Scientist: The target is an ASCH domain-containing protein, with this sequence: MGEIDPEALLPNEHVRNAVREGEVTQLSRGATTRYAETGDTFELDGEAFEIVAVEERTLGELTDADARREGSADLEAYRERMVAVHPGDFEWDEESAIVSYRFERR

The starting minibinder has this sequence: SPEKMLKLLAENAYLQGVNAMQDVFDLSLEEGKSKEEALKKLKEDAEYWYREFEEFKAKNPVPEKLKEDFEQFKRDVEKLIERLRRRKQ

Here is the predicted structure of the unmutated complex.
């Protein structure tokens, strides 16, 4: 359990704002790097957040609920966004390894 | 279509483009590319988005919020590059 740098897990300012406002409560990242463990904390503008779950999964295991926690209306919208934000030849591979970090304001 | 491109630019600038760039960078390192090669690719991807936005803006009306979001995206990319240069791996 420790304090992490929020910009490593959440490098996008708009996502950090959405987390501060409670609109985003989960973020999934590629599994190559582990950014946090359950119990870790971070601060956004002086407010403390805690990592309450870290789940090693694949893209194919994501659900509509996951997508909504990450700021999309549903999984189809989430998938379209993920494809769109990767330049080049990205394809949605349901076996691709990810880690999902869920967090709550303390 | 212009509507699809507007949505694409907005989603890239607003929600996840910077996260995707970092994930690709980390994957490049795992695949054996040097840090400098991975940074070069990241910069090329950023320049792709900058060019796409400018080309779209030259031909289409663009909401002020999207312009502001794209400027924030540029700042987020610059901070990401600096953080990755400093990172030991």
């Amino acid at each position: 359990m420790g304090e992490i740098d929020p910009e490593a897990l959440l490098p996008n300012e708009h996502v950090r704002n959405a987390v501060r406002e409670g609109e985003v409560t989960q973020l999934s990242r590629g599994a190559t790097t582990r950014y946090a463990e359950t119990g870790d904390t971070f601060e956004l503008d002086g407010e403390a957040f805690e990592i309450v779950a870290v789940e090693e999964r694949t893209l194919g295991e994501l659900t509509d609920a996951d997508a909504r926690r990450e700021g999309s209306a549903d999984l189809e919208a989430y998938r379209e966004r993920m494809v769109a934000v990767h330049p080049g030849d990205f394809e949605w591979d349901e076996e691709s390894a990810i880690v999902s970090y869920r967090f709550e304001r303390r | 279509s212009p509507e699809k491109m507007l949505k694409l630019l907005a989603e890239n600038a607003y929600l996840q483009g910077v996260n995707a760039m970092q994930d690709v960078f980390d994957l490049s390192l795992e695949e054996g590319k040097s840090k400098e090669e991975a940074l070069k690719k990241l910069k090329e991807d950023a320049e792709y988005w900058y060019r796409e936005f400018e080309e779209f803006k030259a031909k289409n009306p663009v909401p002020e919020k999207l312009k502001e979001d794209f400027e924030q995206f540029k700042r987020d990319v610059e901070k990401l590059i600096e953080r990755l240069r400093r990172r030991k791996q």

Colleague: All the structures and binding effects here are computed predictions rather than measurements.

Scientist: Binder Gln16, in helix 1, rests against target Arg81 and Val85. Does the Q16I variant bind more tightly or more loosely than the starting design?

Colleague: Neither; it is predicted to bind about as well. Isoleucine keeps both neighbours and adds target Met82, while a backbone hydrogen bond between binder Leu15 and target Asn12 disappears. Gain and loss may cancel. The starting design remains the baseline.

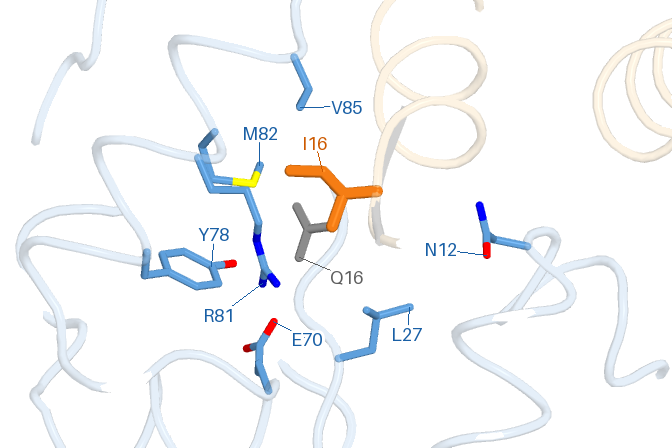
Q16I near target Arg81, Met82 and Val85, with the old side chain gray, the new one orange and target residues blue. Throughout, dashed lines are the polar contacts of just the one model drawn; some don't hold up in repeat predictions, and the text doesn't count them.

Scientist: Does Q16V, putting a smaller branched side chain beside the same target residues, gain or lose affinity?

Colleague: Neither gain nor loss is predicted. Valine still touches target Arg81 and Val85. Since glutamine, isoleucine and valine fare alike, the amide seems dispensable here. Glutamine stays.

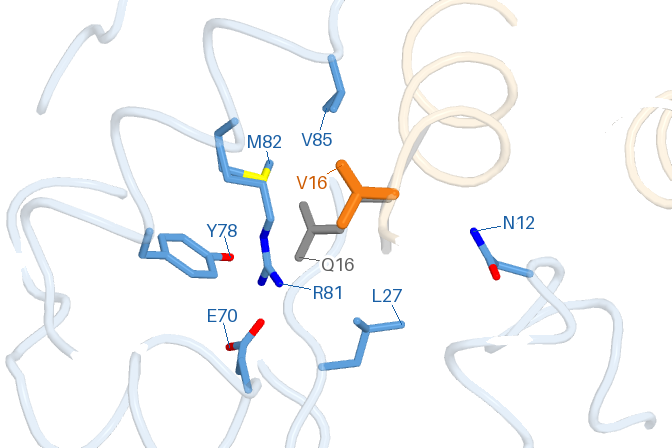
Q16V near target Tyr78, Arg81, Met82 and Val85.

Scientist: Binder Asp23, in helix 1, forms a salt bridge with target Arg29 and a hydrogen bond to the target's Gly30 backbone. Does D23S improve binding?

Colleague: Yes, predicted binding improves greatly. Serine hydrogen-bonds to target Arg29 and the backbone of target Ser28. The binder shifts, letting its Asn19 hydrogen-bond to target Arg29 and its Met21 reach target Val85, though some packing is lost elsewhere. A small hydroxyl side chain probably fits against this target strand well enough to outweigh the salt bridge. D23S becomes the baseline.

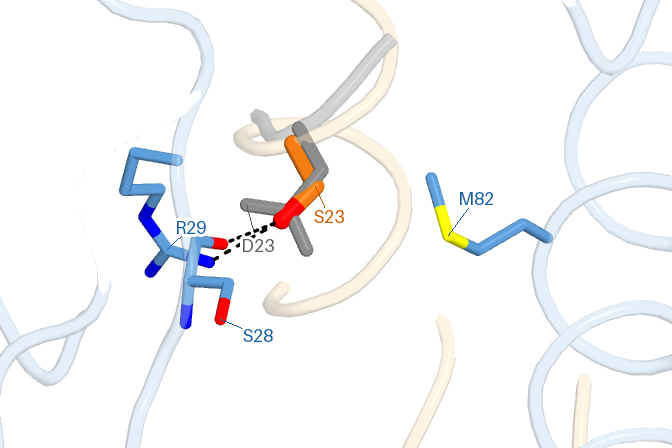
D23S beside target Ser28, Arg29 and Met82, with the old binder laid onto the new pose.

Scientist: In this baseline, the binder's loop residue Arg87 hydrogen-bonds to target Thr33 and Tyr35. Does R87Q damage the interface?

Colleague: Yes, binding is expected to suffer badly. Glutamine finds no lasting contact, and the pose shifts. Binder Asn19 loses its hydrogen bond to target Arg29, as does binder Gln22 to the target's Ala8 backbone. Arginine's long reach may anchor this edge and keep helix 1 aligned.

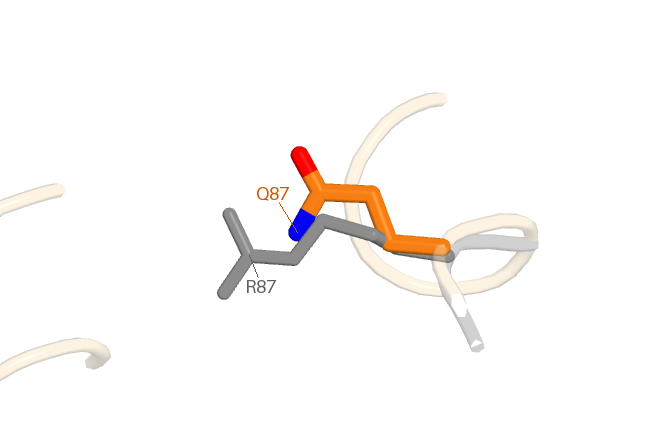
R87Q, with the old binder laid onto the new pose and no target residue close enough to draw.

Scientist: Binder Asp45, in helix 2, hydrogen-bonds to target His86 and lies against both it and target Pro87. Verdict on D45L?

Colleague: Strongly detrimental, by prediction. Leucine touches only target Pro87, the binder moves, and its Ser23 lets go of the target's Ser28 backbone. This target loop seems to prefer a polar partner here, and leucine's side chain cannot hydrogen-bond.

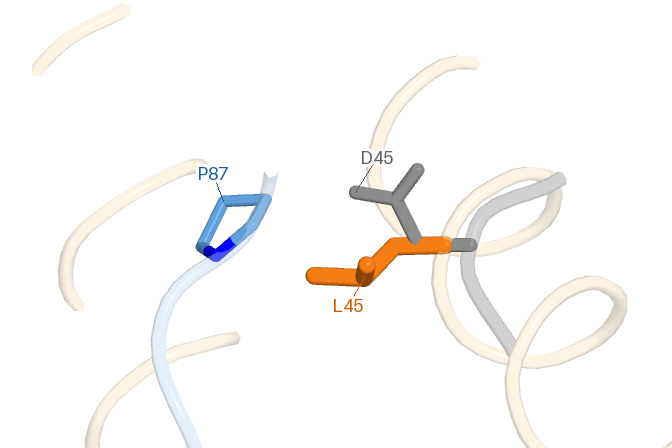
D45L beside target Pro87, with the old binder laid onto the new pose.

Scientist: Binder Met21, in helix 1, leans on target Val85. Does binding get worse or better with M21Y?

Colleague: Worse, in the prediction. Tyrosine touches target His86 as well as Val85, but binder Lys41 loses its contact with that histidine, and binder Asp45 ends up near the like-charged target Asp89. The rigid ring may disturb how helix 2 meets the target loop.

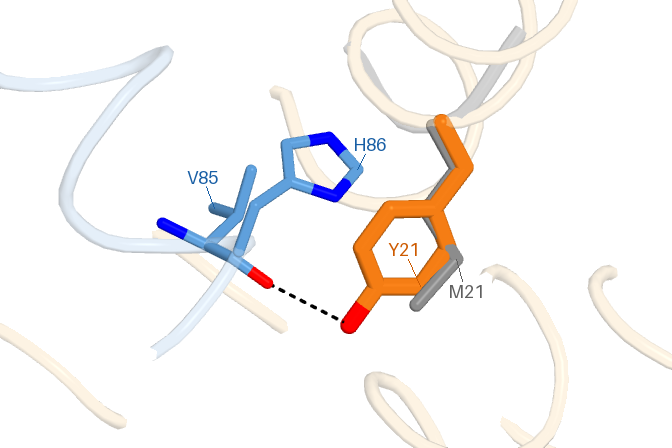
M21Y beside target Val85 and His86.

Scientist: Binder Arg83, in helix 3, forms a salt bridge with target Glu7, hydrogen-bonds to its backbone and touches target Ala8. Does R83G bind more tightly or more loosely?

Colleague: It is predicted to bind more loosely. Glycine keeps none of those contacts. Binder Lys79 picks up a salt bridge to target Glu7, apparently without making up the loss. Glycine's flexibility may also weaken the helix.

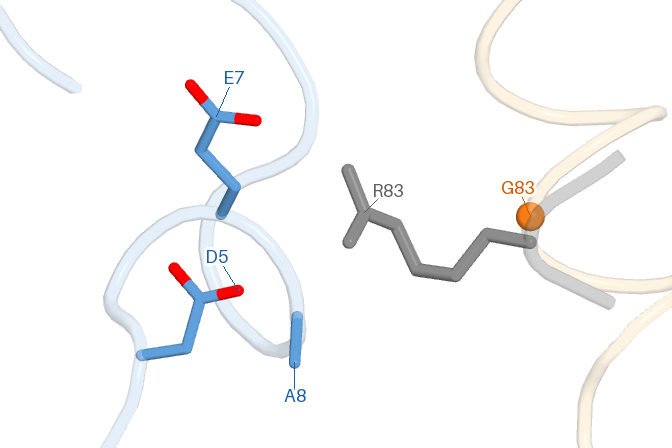
R83G near target Asp5, Glu7 and Ala8.

Scientist: Binder Gln22, in helix 1, hydrogen-bonds to the target's Tyr35 and Ala8 backbone, and lies against target Pro11 and Arg29. Does Q22N lose or gain affinity?

Colleague: It loses a great deal of predicted affinity. Asparagine contacts only target Arg29, forming a hydrogen bond there while binder Asn19 and Ser23 lose theirs. The same amide on a shorter stem probably cannot span the site, and disrupts its neighbours instead.

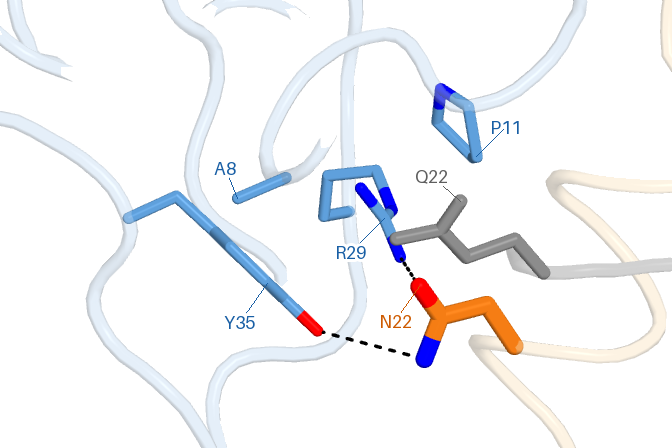
Q22N among target Ala8, Pro11, Arg29 and Tyr35.

Scientist: Binder Val24, in helix 1, sits against target Met82, His86 and Phe90. Does V24G improve on the baseline?

Colleague: Yes, modelled binding improves. Glycine only grazes target Met82 and His86, but its neighbours gain: binder Ala20 makes a backbone hydrogen bond to target His86, binder Gln22 bonds to target Arg29, and binder Ser23 reaches target Met82. Helix 2 gives up some contact with that histidine. Removing the side chain probably lets helix 1 settle closer. The baseline now carries D23S+V24G.

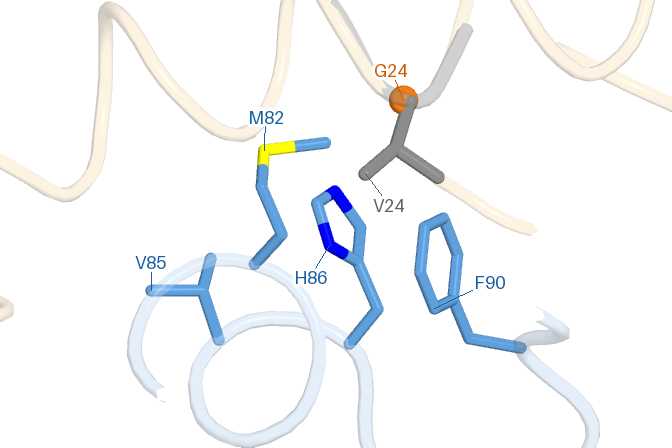
V24G facing target Met82, Val85, His86 and Phe90.

Scientist: Binder Glu31, in helix 1, only brushes target Glu91. Does E31Q damage the interface?

Colleague: No, binding is expected to hold about level. Glutamine hydrogen-bonds to the target's Ser96 and Glu91 backbone. Bonds to these loops may be worth little more than the bonds to water they replace. The substitution is not carried forward.

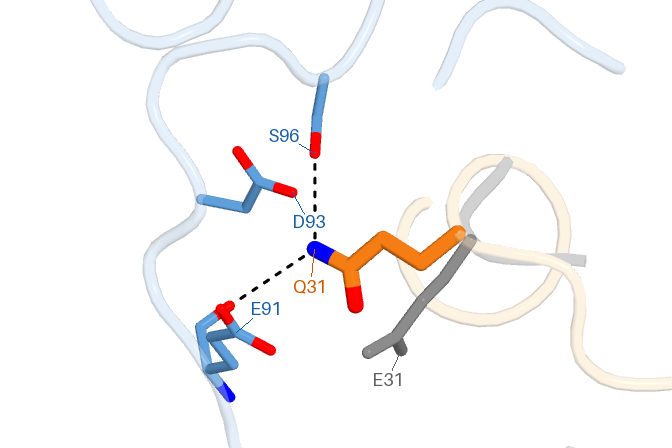
E31Q near target Glu91, Asp93 and Ser96.

Scientist: Binder Tyr14, in helix 1, makes only glancing contact with target Asn12 and His14. Verdict on Y14F?

Colleague: Neutral, as computed. Phenylalanine has no persistent target contact, but there is little to lose, so the hydroxyl seems unimportant in this pose. The baseline is unchanged.

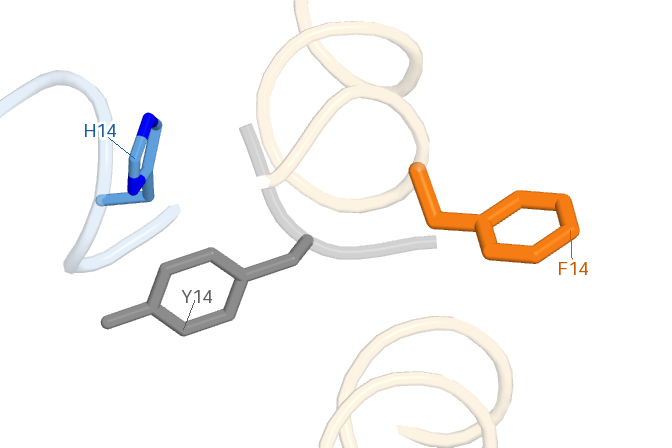
Y14F near target His14.

Scientist: Binder Leu27, in helix 1, nestles against target Leu59 and Phe90. Does binding get worse or better with L27V?

Colleague: Much worse, according to the prediction. Valine holds on to neither, and binder Ser23 loses its bond to the target's Ser28 backbone. New contacts elsewhere do not compensate. Valine is hydrophobic too, but probably too short to reach this patch.

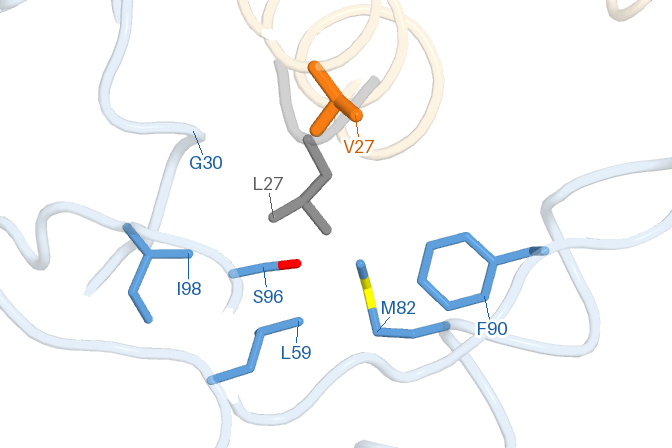
L27V near target Leu59, Met82, Phe90 and Ile98.

Scientist: Binder Glu30, in helix 1, hydrogen-bonds to the side chain and backbone of target Thr32 and touches target Ala97. Is the E30Y variant tighter or looser?

Colleague: It is predicted to be far looser. The variant cannot be placed reliably on the target, so its contacts are unknown. A bulky ring plausibly cannot reproduce the carboxylate's grip on that loop.

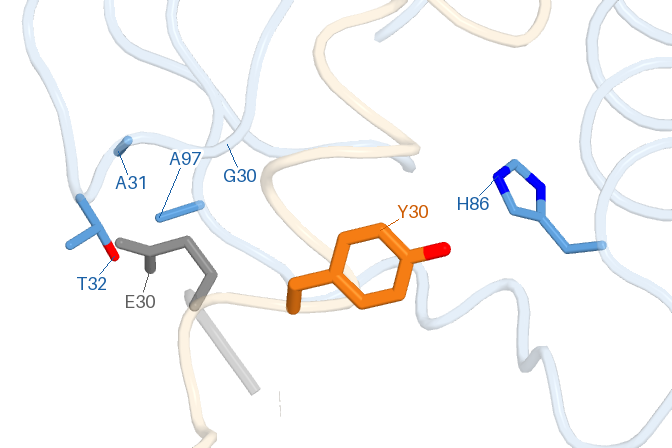
E30Y near target Ala31, Thr32 and Ala97, with the variant laid onto the baseline's pose.

Scientist: Binder Leu29, next door in helix 1, also touches target Thr32. Does L29D gain or lose affinity?

Colleague: Computed affinity falls sharply. Aspartate still touches that threonine, so the local contact does not explain the drop. Binder Gln22 loses its hydrogen bond to target Arg29, and binder Leu27 leaves target Leu59. Partly burying a charge, or aspartate's weaker preference for helices, may be responsible.

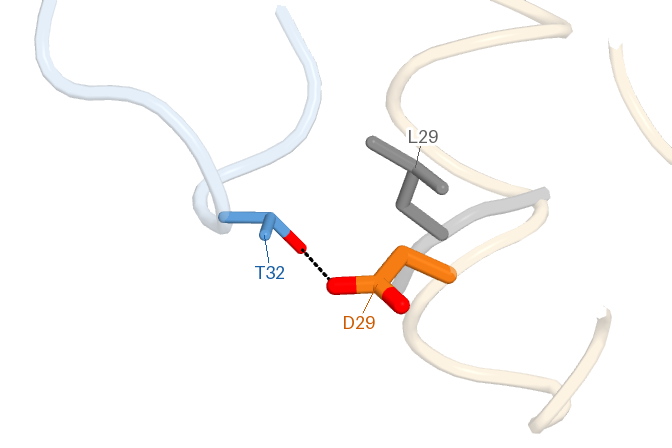
L29D beside target Thr32.

Scientist: Binder Asn19, in helix 1, hydrogen-bonds to target Arg29. Does N19L improve binding?

Colleague: No, predicted binding declines steeply. Leucine lies against target Pro11, Leu27 and Arg29, but the hydrogen bond is gone and the pose shifts, separating binder Ser23 from target Ser28 and Met82. The added packing apparently cannot replace the polar network along this strand.

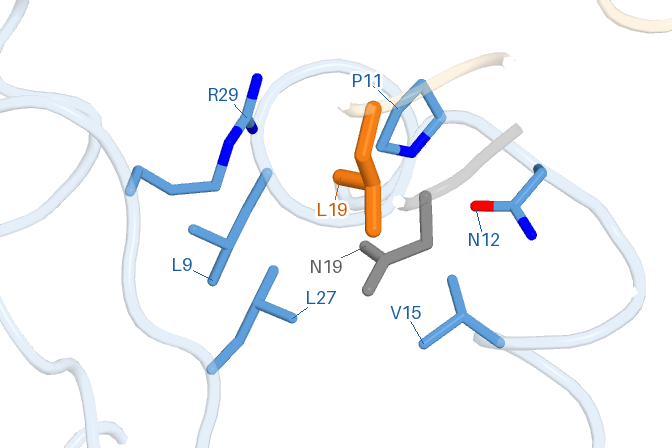
N19L among target Pro11, Asn12, Leu27 and Arg29.

Scientist: Binder Lys41, in helix 2, hydrogen-bonds to the backbone of target Pro87. Does K41G damage the interface?

Colleague: Yes, binding is expected to suffer. Glycine makes no stable contact, although binder Asp45 gains a bond to the target's Gly88 backbone. As with R83G, the cost may combine a lost contact with a floppier helix.

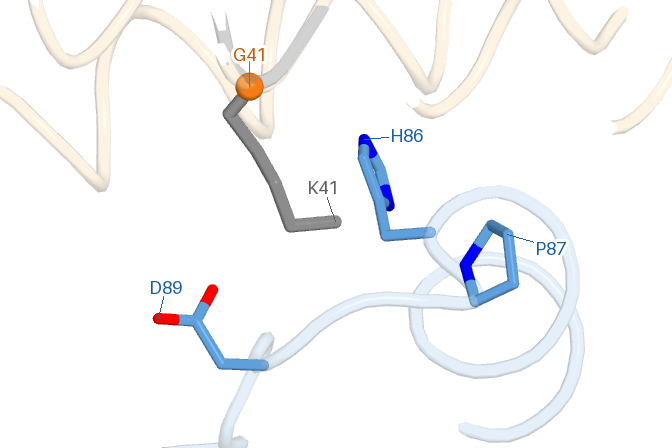
K41G near target His86, Pro87 and Asp89.

Scientist: Binder Asp26, in helix 1, fits against target Arg29, Gly30 and Tyr35, hydrogen-bonding to the tyrosine. Verdict on D26V?

Colleague: Severely detrimental in the prediction, with no trustworthy arrangement of the complex to inspect. Valine's side chain cannot accept that hydrogen bond, and it removes a negative charge beside target Arg29. Its branching close to the backbone might also matter.

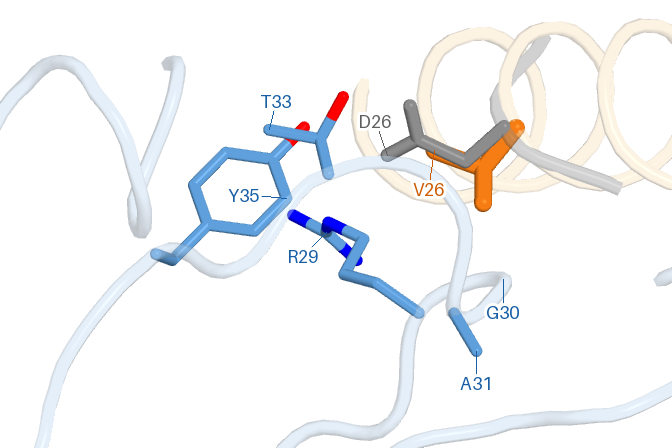
D26V near target Arg29, Gly30 and Tyr35, with the variant laid onto the baseline's pose.

Scientist: With leucine replacing that same aspartate beside target Arg29 and Tyr35, does D26L bind worse or better than the baseline?

Colleague: Far worse, as modelled, and again its placement is uncertain. Leucine suits helices well, so valine's shape is unlikely to be the whole explanation. Both variants point to a need for the carboxylate.

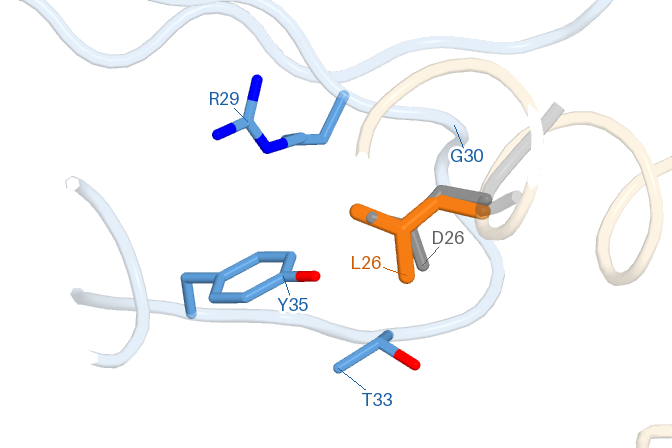
D26L near target Arg29, Gly30 and Tyr35, with the variant laid onto the baseline's pose.

Scientist: Which variant ranks highest overall?

Colleague: D23S+V24G, which is predicted to bind far better than the start and has a confidently modelled interface. Its sequence is: SPEKMLKLLAENAYLQGVNAMQSGFDLSLEEGKSKEEALKKLKEDAEYWYREFEEFKAKNPVPEKLKEDFEQFKRDVEKLIERLRRRKQ

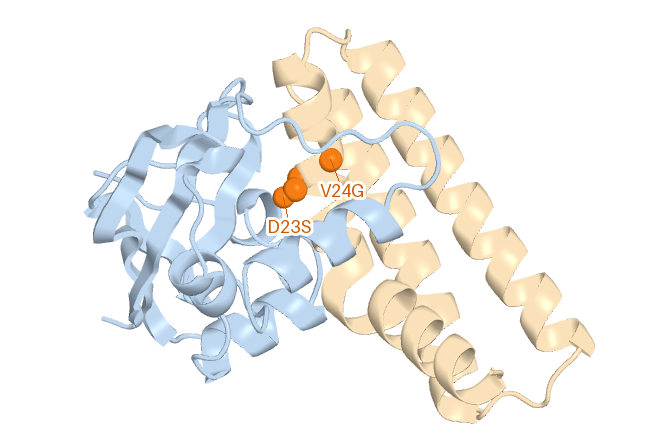
The whole final complex, with the target pale blue, the binder pale orange and the substitutions D23S+V24G marked by orange spheres.

Scientist: What does this target want from a binder?

Colleague: The predictions favor a helix 1 with small residues at its closest approach: serine at binder position 23 to bond with the target strand, and glycine at 24, apparently to make room. Around them, binder Asn19, Gln22 and Asp26 supply polar groups of suitable length for target Arg29 and Tyr35, while binder Glu30 holds target Thr32.

Hydrophobic side chains are favored at particular spots: binder Leu27 against target Leu59 and Phe90, binder Met21 against target Val85, and binder Leu29 beside target Thr32. Beyond helix 1, binder Lys41 and Asp45 meet the target loop around Pro87, and the binder's long Arg83 and Arg87 reach target Glu7 and the Thr33 to Tyr35 loop, respectively.

Binder positions 14, 16 and 31 tolerate the substitutions tried, without predicted gain. The predictions argue against swapping the polar anchors for hydrophobic residues, shortening side chains that have a distance to span, or placing tyrosine at binder positions 21 or 30.